# Fitting a two-helix minibinder to YcgE

The binder covers a mostly helical surface of the YcgE protein from Paenibacillus pini: one face of a helix near the start of the chain, the loop that follows, and parts of other helices nearby. Nothing here comes from a lab; the structures and the outcomes are all computed.

Target sequence: MEQMYSGIRSLSTRIILYQQNIANALGVYNNDLKTVDILRETGPITAGELSRYTGLATGTITSLIDRLELSGYVKRQHDPSDRRRVIIVPTYEQKSEVQEIYKPIQKAMDNLCTAYSEEELKIIHHFINSMSGMLEKQIQPIMVHDQNTSPL

Starting binder, 71 residues: GPSRAEEYREMIREERRSYRRLERLIRENYAATAGDAERRAERDRFLQQAYSNYQHNMRHLRHELRRAERQ

Predicted starting complex, target first:
């Protein structure tokens, strides 16, 4: 139990530091990179939804989207299913500079996964998803207490 | 909407908060490293990396804030 908790805390530190290295290499702020990573997970969503996911103020999100759009990393688009909604679509994966920066970690991850059977990888994937869901539920009570501001 | 200057002030506040959270996480992860010079060196490398990134971003944000305040 304690060993698992300690391992997760150590992993999160290394993920954050790695992401800072990536953001620096791409010439973007840490929150810019965090936002495109969220969009990769969620798919296209609105600026309001991004503000809720990130905990960043709406004005910060708008400014960040403007920067990312100028860089060609996202684009604004009308939601095909509700044209009154404007969604933010990630486009950064198509850029060669992004592909090149992520190649080493992709190769390292592929090598890591070869140490495990397909069944073992399913269990690991399930645990990671379960942990993400558990943390998401814990985040909501804390955010309501500490930094609650009016929505948009 | 908020002015461009207020947008950069909020970004500065958020960058500061993010840095403080990361510094605490690093120190907590290495709290039990007394007597282990290699672990202490690793802690110090990570603290320096976090601080350098923070200062880099803050210089740019402060520059942009000054530009926005002149507008």
């Amino acid at each position: 139990m304690e060993q698992m908790y300690s391992g997760i805390r150590s992993l999160s530190t290394r993920i954050i530091l790695y992401q800072q290295n990536i953001a620096n290499a791409l010439g973007v702020y840490n929150n810019d990179l965090k936002t495109v990573d969220i969009l990769r997970e969620t798919g296209p969503i609105t600026a309001g939804e991004l503000s809720r996911y990130t905990g960043l103020a709406t004005g910060t999100i708008t400014s960040l989207i403007d920067r990312l759009e100028l860089s060609g990393y996202v684009k604004r688009q009308h939601d095909p299913s509700d044209r009154r909604r404007v969604i933010i679509v990630p486009t950064y994966e198509q850029k060669s500079e992004v592909q090149e920066i992520y190649k080493p970690i992709q190769k390292a991850m592929d090598n890591l996964c070869t140490a495990y059977s397909e069944e073992e990888l399913k269990i690991i994937h399930h645990f990671i998803n379960s942990m993400s869901g558990m943390l998401e539920k814990q985040i909501q009570p804390i955010m309501v207490h500490d930094q609650n501001t009016s929505p948009l | 909407g908020p002015s461009r200057a207020e947008e950069y002030r909020e970004m500065i506040r958020e960058e500061r908060r993010s840095y403080r959270r990361l510094e605490r996480l690093i120190r907590e992860n290495y709290a039990a490293t007394a007597g282990d010079a290699e672990r202490r060196a690793e802690r110090d490398r990570f603290l320096q990396q976090a601080y350098s990134n923070y200062q880099h971003n803050m210089r740019h944000l402060r520059h942009e804030l000054r530009r926005a305040e002149r507008q």

Each candidate edits the working design, meaning the best binder so far, and is compared with it. Edits always refer to the binder, and target residues are identified as such.

## Candidate 1

Q: L25, in the binder's first helix, rests against target T13. Is L25K predicted to weaken binding?

A: Yes, it is, and the edit is dropped. The prediction cannot place this binder reliably, so there are no new contacts to read. A positive charge may be unwelcome so near target R9.

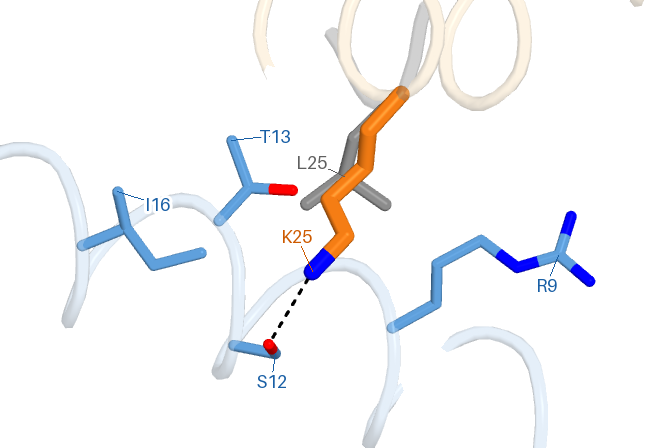
L25K beside target R9, S12, T13 and I16, with the old side chain gray, the new one orange and the target's residues blue. Only one of the repeated predictions is pictured each time, with dashes for its possible hydrogen bonds; the text goes by what most predictions agree on, which may be fewer bonds.

## Candidate 2

Q: L22, also in the first helix, lies against target I16. I only have budget for predicted improvements. Does L22F qualify?

A: It qualifies; predicted binding goes up, and L22F enters the working design. The ring spreads across target T13, I16, L17 and Q20, probably burying more nonpolar surface than leucine can. Binder N29 also gains a hydrogen bond to the backbone of target R9.

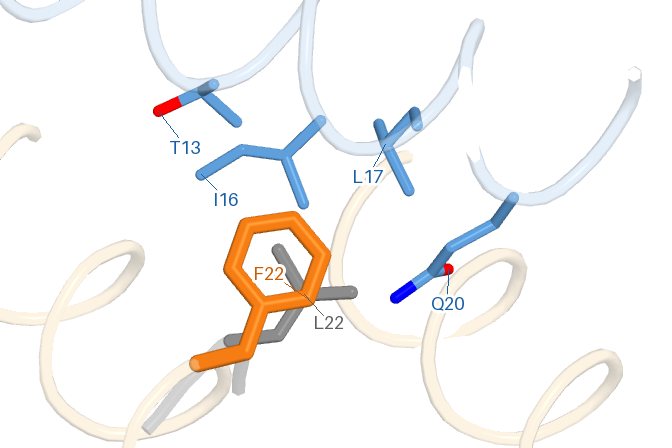
L22F with target T13, I16, L17 and Q20.

## Candidate 3

Q: L25 now just grazes target I16, while N57, in the second helix, brushes target N24, Y29 and N30. Do L25Y and N57Q together strengthen the modelled hold?

A: Yes, greatly, and both are carried forward. Y25 hydrogen-bonds to target S12. Q57 hydrogen-bonds to target N24 and the backbone of V28 and N30, and lies against Y29 and N30. Binder E15 also gains a hydrogen bond to target N30. The longer side chains plausibly reach partners the old ones miss, but the credit cannot be divided.

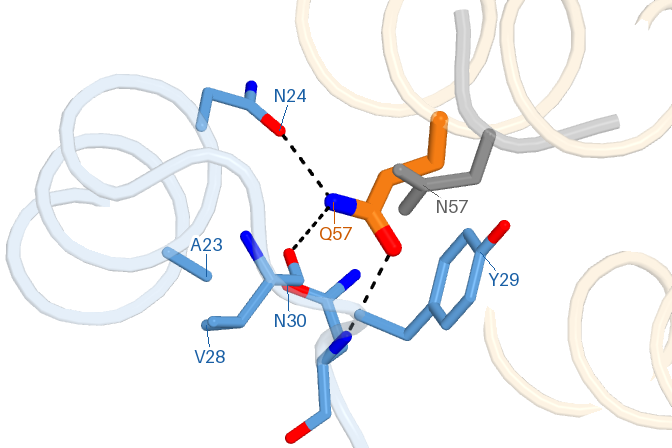
N57Q with target A23, N24, V28, Y29 and N30.

## Candidate 4

Q: H56, in the second helix, touches and hydrogen-bonds to target N24. Is H56Q expected to weaken binding?

A: No, predicted binding looks unaffected, and the working design keeps H56. Glutamine retains the contact without the hydrogen bond, suggesting that this bond contributes little.

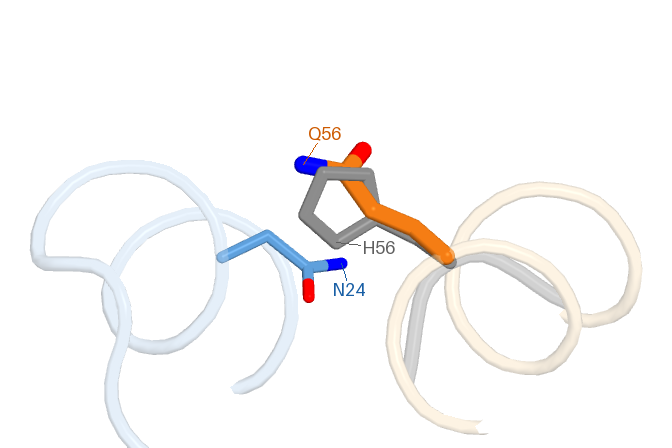
H56Q with target N24.

## Candidate 5

Q: F22 spans target T13, I16, L17 and Q20. Does F22I earn a place in a budget reserved for predicted gains?

A: It doesn't; predicted binding goes down, so F22 stays. Isoleucine reaches only target I16. Binder Y25 and E14 pick up contacts, but these apparently cannot replace the ring's broad coverage.

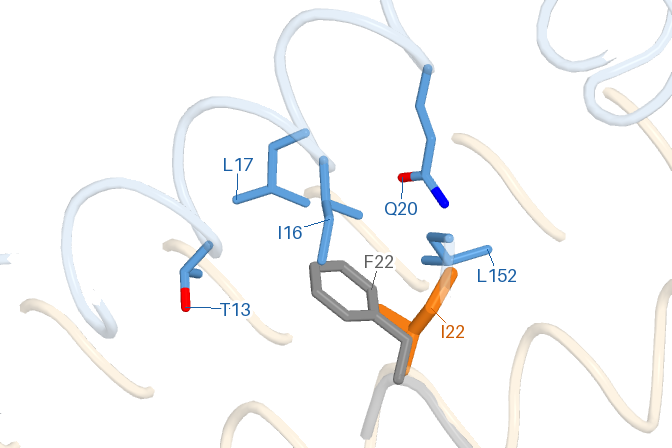
F22I with target T13, I16, L17 and Q20.

## Candidate 6

Q: N29, in the first helix, leans on target R9 and hydrogen-bonds to target T13. Does N29D strengthen the predicted hold?

A: No, it stays roughly where it was, and N29 remains. Aspartate forms a salt bridge with target R9 but gives up the bond to T13, possibly an even trade.

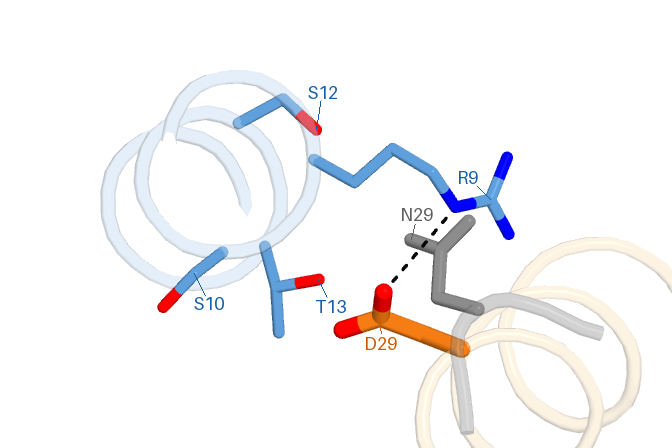
N29D with target R9, S10, S12 and T13.

## Candidate 7

Q: F22 still covers target T13, I16, L17 and Q20. Does F22S weaken computed binding?

A: Yes, by a large margin, and it is discarded. Serine hardly reaches target I16 and Q20, and binder N53 rearranges its hydrogen bonds. A small polar side chain probably leaves this patch uncovered, consistent with phenylalanine outperforming both leucine and isoleucine.

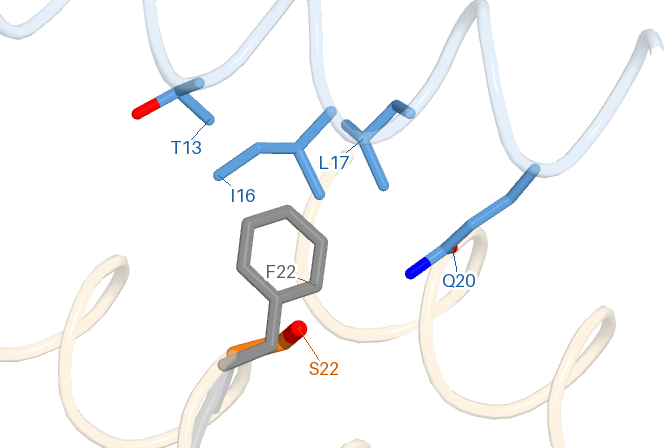
F22S with target T13, I16, L17 and Q20.

## Candidate 8

Q: S18, in the first helix, skims target K34, and N29 meets target R9 and T13. If I can afford only predicted improvements, do S18A and N29V together qualify?

A: They don't; predicted binding is flat, and neither is kept. A18 has no lasting contact, while V29 stays against target R9 without bonding to T13. That hydrogen bond again appears dispensable.

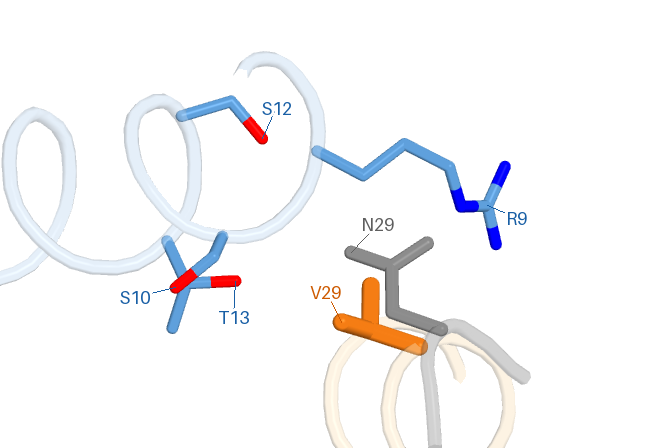
N29V with target R9, S10, S12 and T13.

## Candidate 9

Q: E14, in the first helix, makes glancing contact with target N31. Does E14R tighten the modelled grip?

A: No, it stays about the same, and E14 remains. The arginine settles against target L56, and binder E42 gains a hydrogen bond to target S10. The position seems too peripheral for even a charge reversal to matter much.

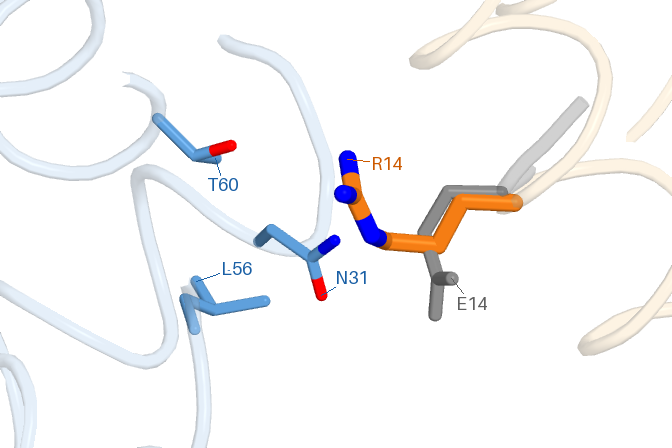
E14R with target N31, L56 and T60.

## Candidate 10

Q: E7, early in the first helix, hydrogen-bonds to target S63, and E14 grazes target N31. Are E7Q and E14D together predicted to weaken binding?

A: No, binding looks unaffected in the model, and the working design is unchanged. Q7 preserves the bond to target S63, which an amide can make without a charge. D14 only brushes target N31 and L56.

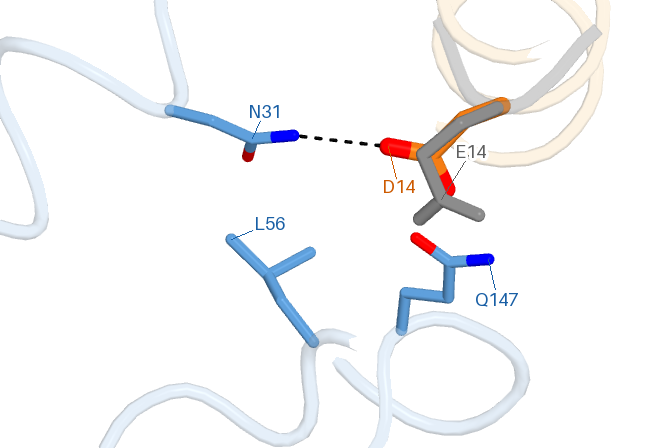
E14D with target N31, L56 and Q147.

## Candidate 11

Q: R39, in the second helix, grazes target S6. Q57 bonds to target N24 and the backbone of V28 and N30. Do R39K and Q57V together fit my budget for predicted gains?

A: They don't; predicted binding goes down, and both are dropped. K39 makes no lasting contact, and V57 only rests on target Y29. Valine's side chain cannot hydrogen-bond, making it the likelier cause, though neither edit is tested alone.

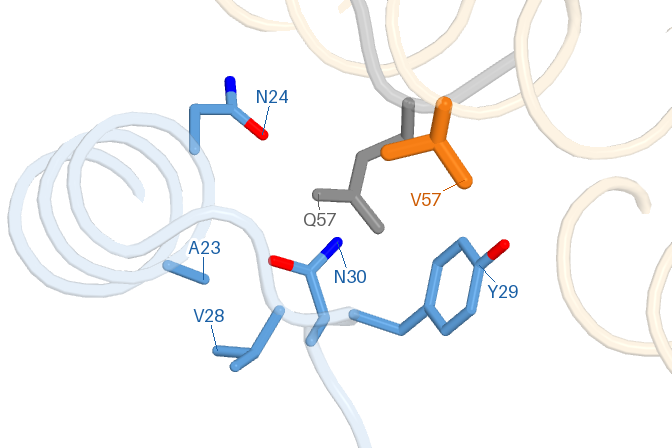
Q57V with target A23, N24, V28, Y29 and N30.

## Candidate 12

Q: E14 skims target N31, and its neighbor E15 hydrogen-bonds to target N30. Do E14P and E15Q together strengthen the computed hold?

A: No, it gets weaker, so both glutamates stay. P14 leaves the target, Q15 merely grazes target Y29, and binder Q57 no longer lies against target N30. Proline may distort the helix, the lost bond to N30 may matter, or both.

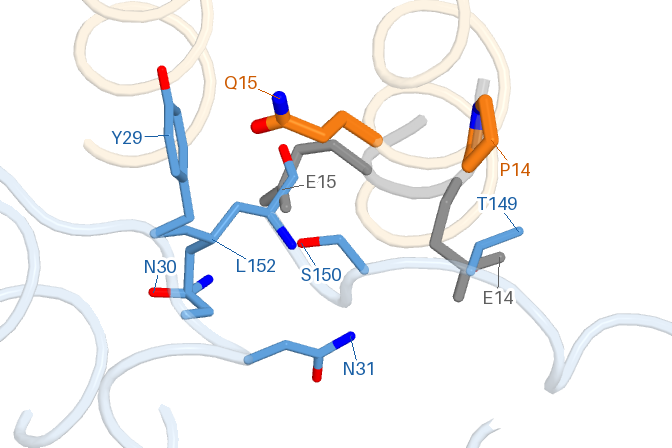
E14P and E15Q with target Y29, N30 and N31.

## Candidate 13

Q: R21, in the first helix, has no consistent contact with the target. Is R21L expected to weaken binding?

A: No, predicted binding looks unaffected, and R21 remains. Leucine finds no partner either, so its nonpolar surface presumably has nothing to bury against.

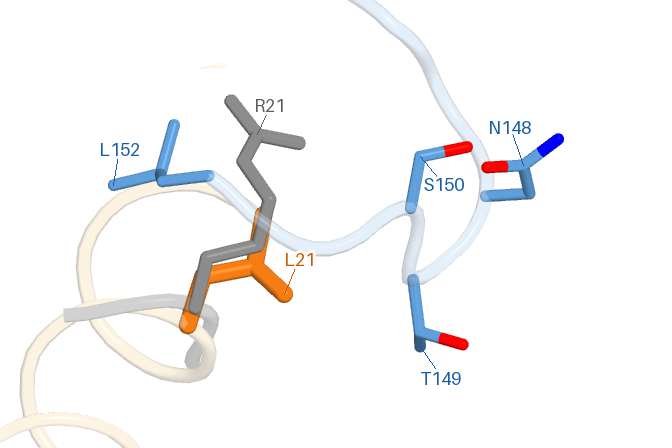
R21L with target N148, T149, S150 and L152.

## Candidate 14

Q: In the second helix, F46 lies across target T13, R14 and L17, and L61 touches target Y29. Do F46W and L61V together qualify as a predicted improvement worth paying for?

A: They don't; predicted binding is flat, and neither is adopted. W46 meets target R14 and L17, while V61 still reaches target Y29. The bigger ring seems to offer nothing extra, although opposing effects could cancel.

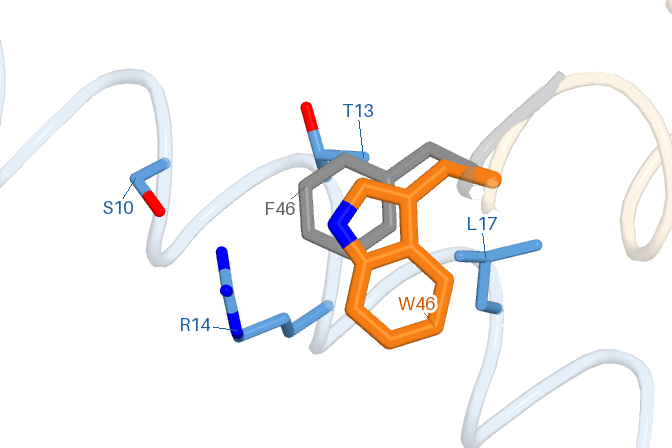
F46W with target S10, T13, R14 and L17.

## Candidate 15

Q: E42, in the second helix, forms a salt bridge with target R14. Does E42A strengthen the predicted hold?

A: No, it gets weaker, and E42 stays. Alanine loses touch with the target, and binder R45 now sits near the similarly charged target R14. Binder I26 loses contact with target T13, and N53 loses hydrogen bonds to target Q20 and N21. The cost may come from these shifts as well as from the missing side chain.

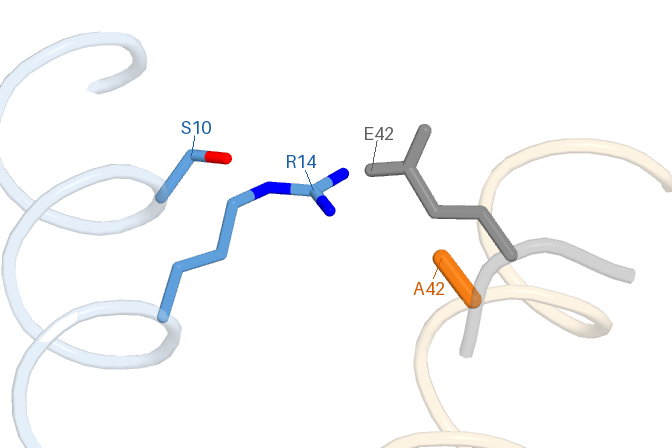
E42A with target S10 and R14.

## Candidate 16

Q: F46 covers target T13, R14 and L17, while E64, late in the second helix, just reaches target Y29. Do F46L and E64D together weaken modelled binding?

A: No, they are predicted to strengthen it, and both join the working design. L46 touches only target R14, D64 hydrogen-bonds to target Y29, and binder Y8 now rests on that tyrosine too. Better engagement of target Y29 may outweigh the reduced contact at binder position 46, but neither edit can claim the gain alone.

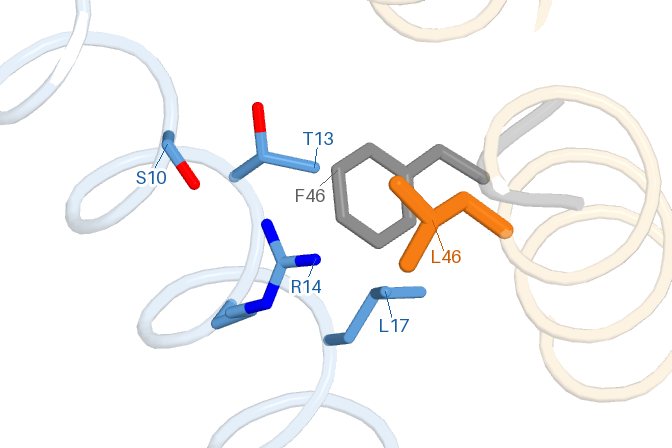
F46L with target S10, T13, R14 and L17.

## Candidate 17

Q: H56 rests against target N24. With my budget still limited to predicted gains, does H56T qualify?

A: It doesn't; predicted binding is flat, and H56 remains. Threonine keeps the contact, as glutamine does, so this position appears to accept varied polar side chains.

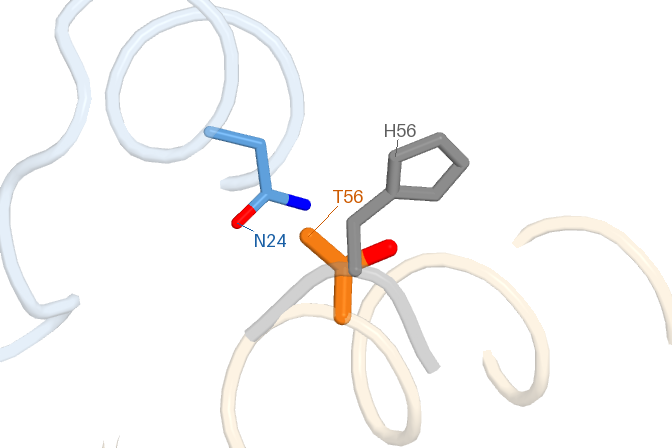
H56T with target N24.

## Candidate 18

Q: E14 grazes target N31, and E42 pairs with target R14. Do E14D and E42M together strengthen the computed hold?

A: No, it stays roughly where it was, and neither is kept. D14 has no lasting contact, M42 only brushes target R14, and binder L46 loses its contact there. The salt bridge therefore looks nonessential. Methionine's length may supply something alanine lacks, but the working design has changed since that comparison, and the contacts do not settle it.

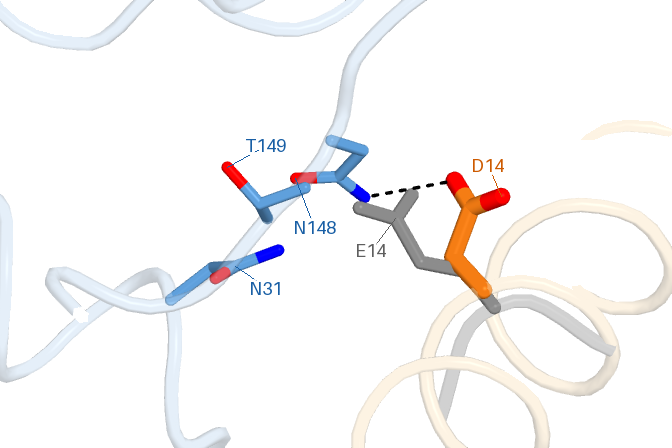
E14D with target N31, N148 and T149.

## What the target wants

The best design is candidate 16, which carries L22F, L25Y, F46L, N57Q and E64D. Its interface is modelled with confidence, and it is predicted to bind far better than the start.

Final binder: GPSRAEEYREMIREERRSYRRFERYIRENYAATAGDAERRAERDRLLQQAYSNYQHQMRHLRHDLRRAERQ

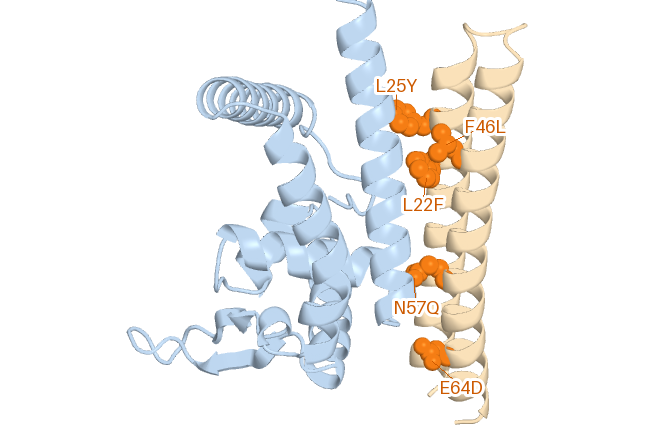
The whole final complex, with the target pale blue, the binder pale orange and side chains that differ from the start as orange spheres.

The predictions most clearly favor a broad aromatic side chain at binder position 22, covering target T13, I16 and L17. They also favor Y25 and Q57, introduced together: a tyrosine reaching target R9 and S12, and a long amide bonding to target N24 and the backbone of V28 and N30.

Target Y29 is another hub, surrounded by binder Y8, M11, Q57, H60 and L61 and hydrogen-bonded by D64, which is favored in combination with L46. Binder position 42 appears to prefer a long side chain near target R14, not necessarily a charged one. Binder positions 21, 29 and 56 tolerate the substitutions tried, and position 14 accepts either charge.

The predictions argue against smaller side chains at binder position 22, lysine at 25 and alanine at 42. They also disfavor the pairs R39K with Q57V and E14P with E15Q, both of which remove hydrogen bonds to target N30.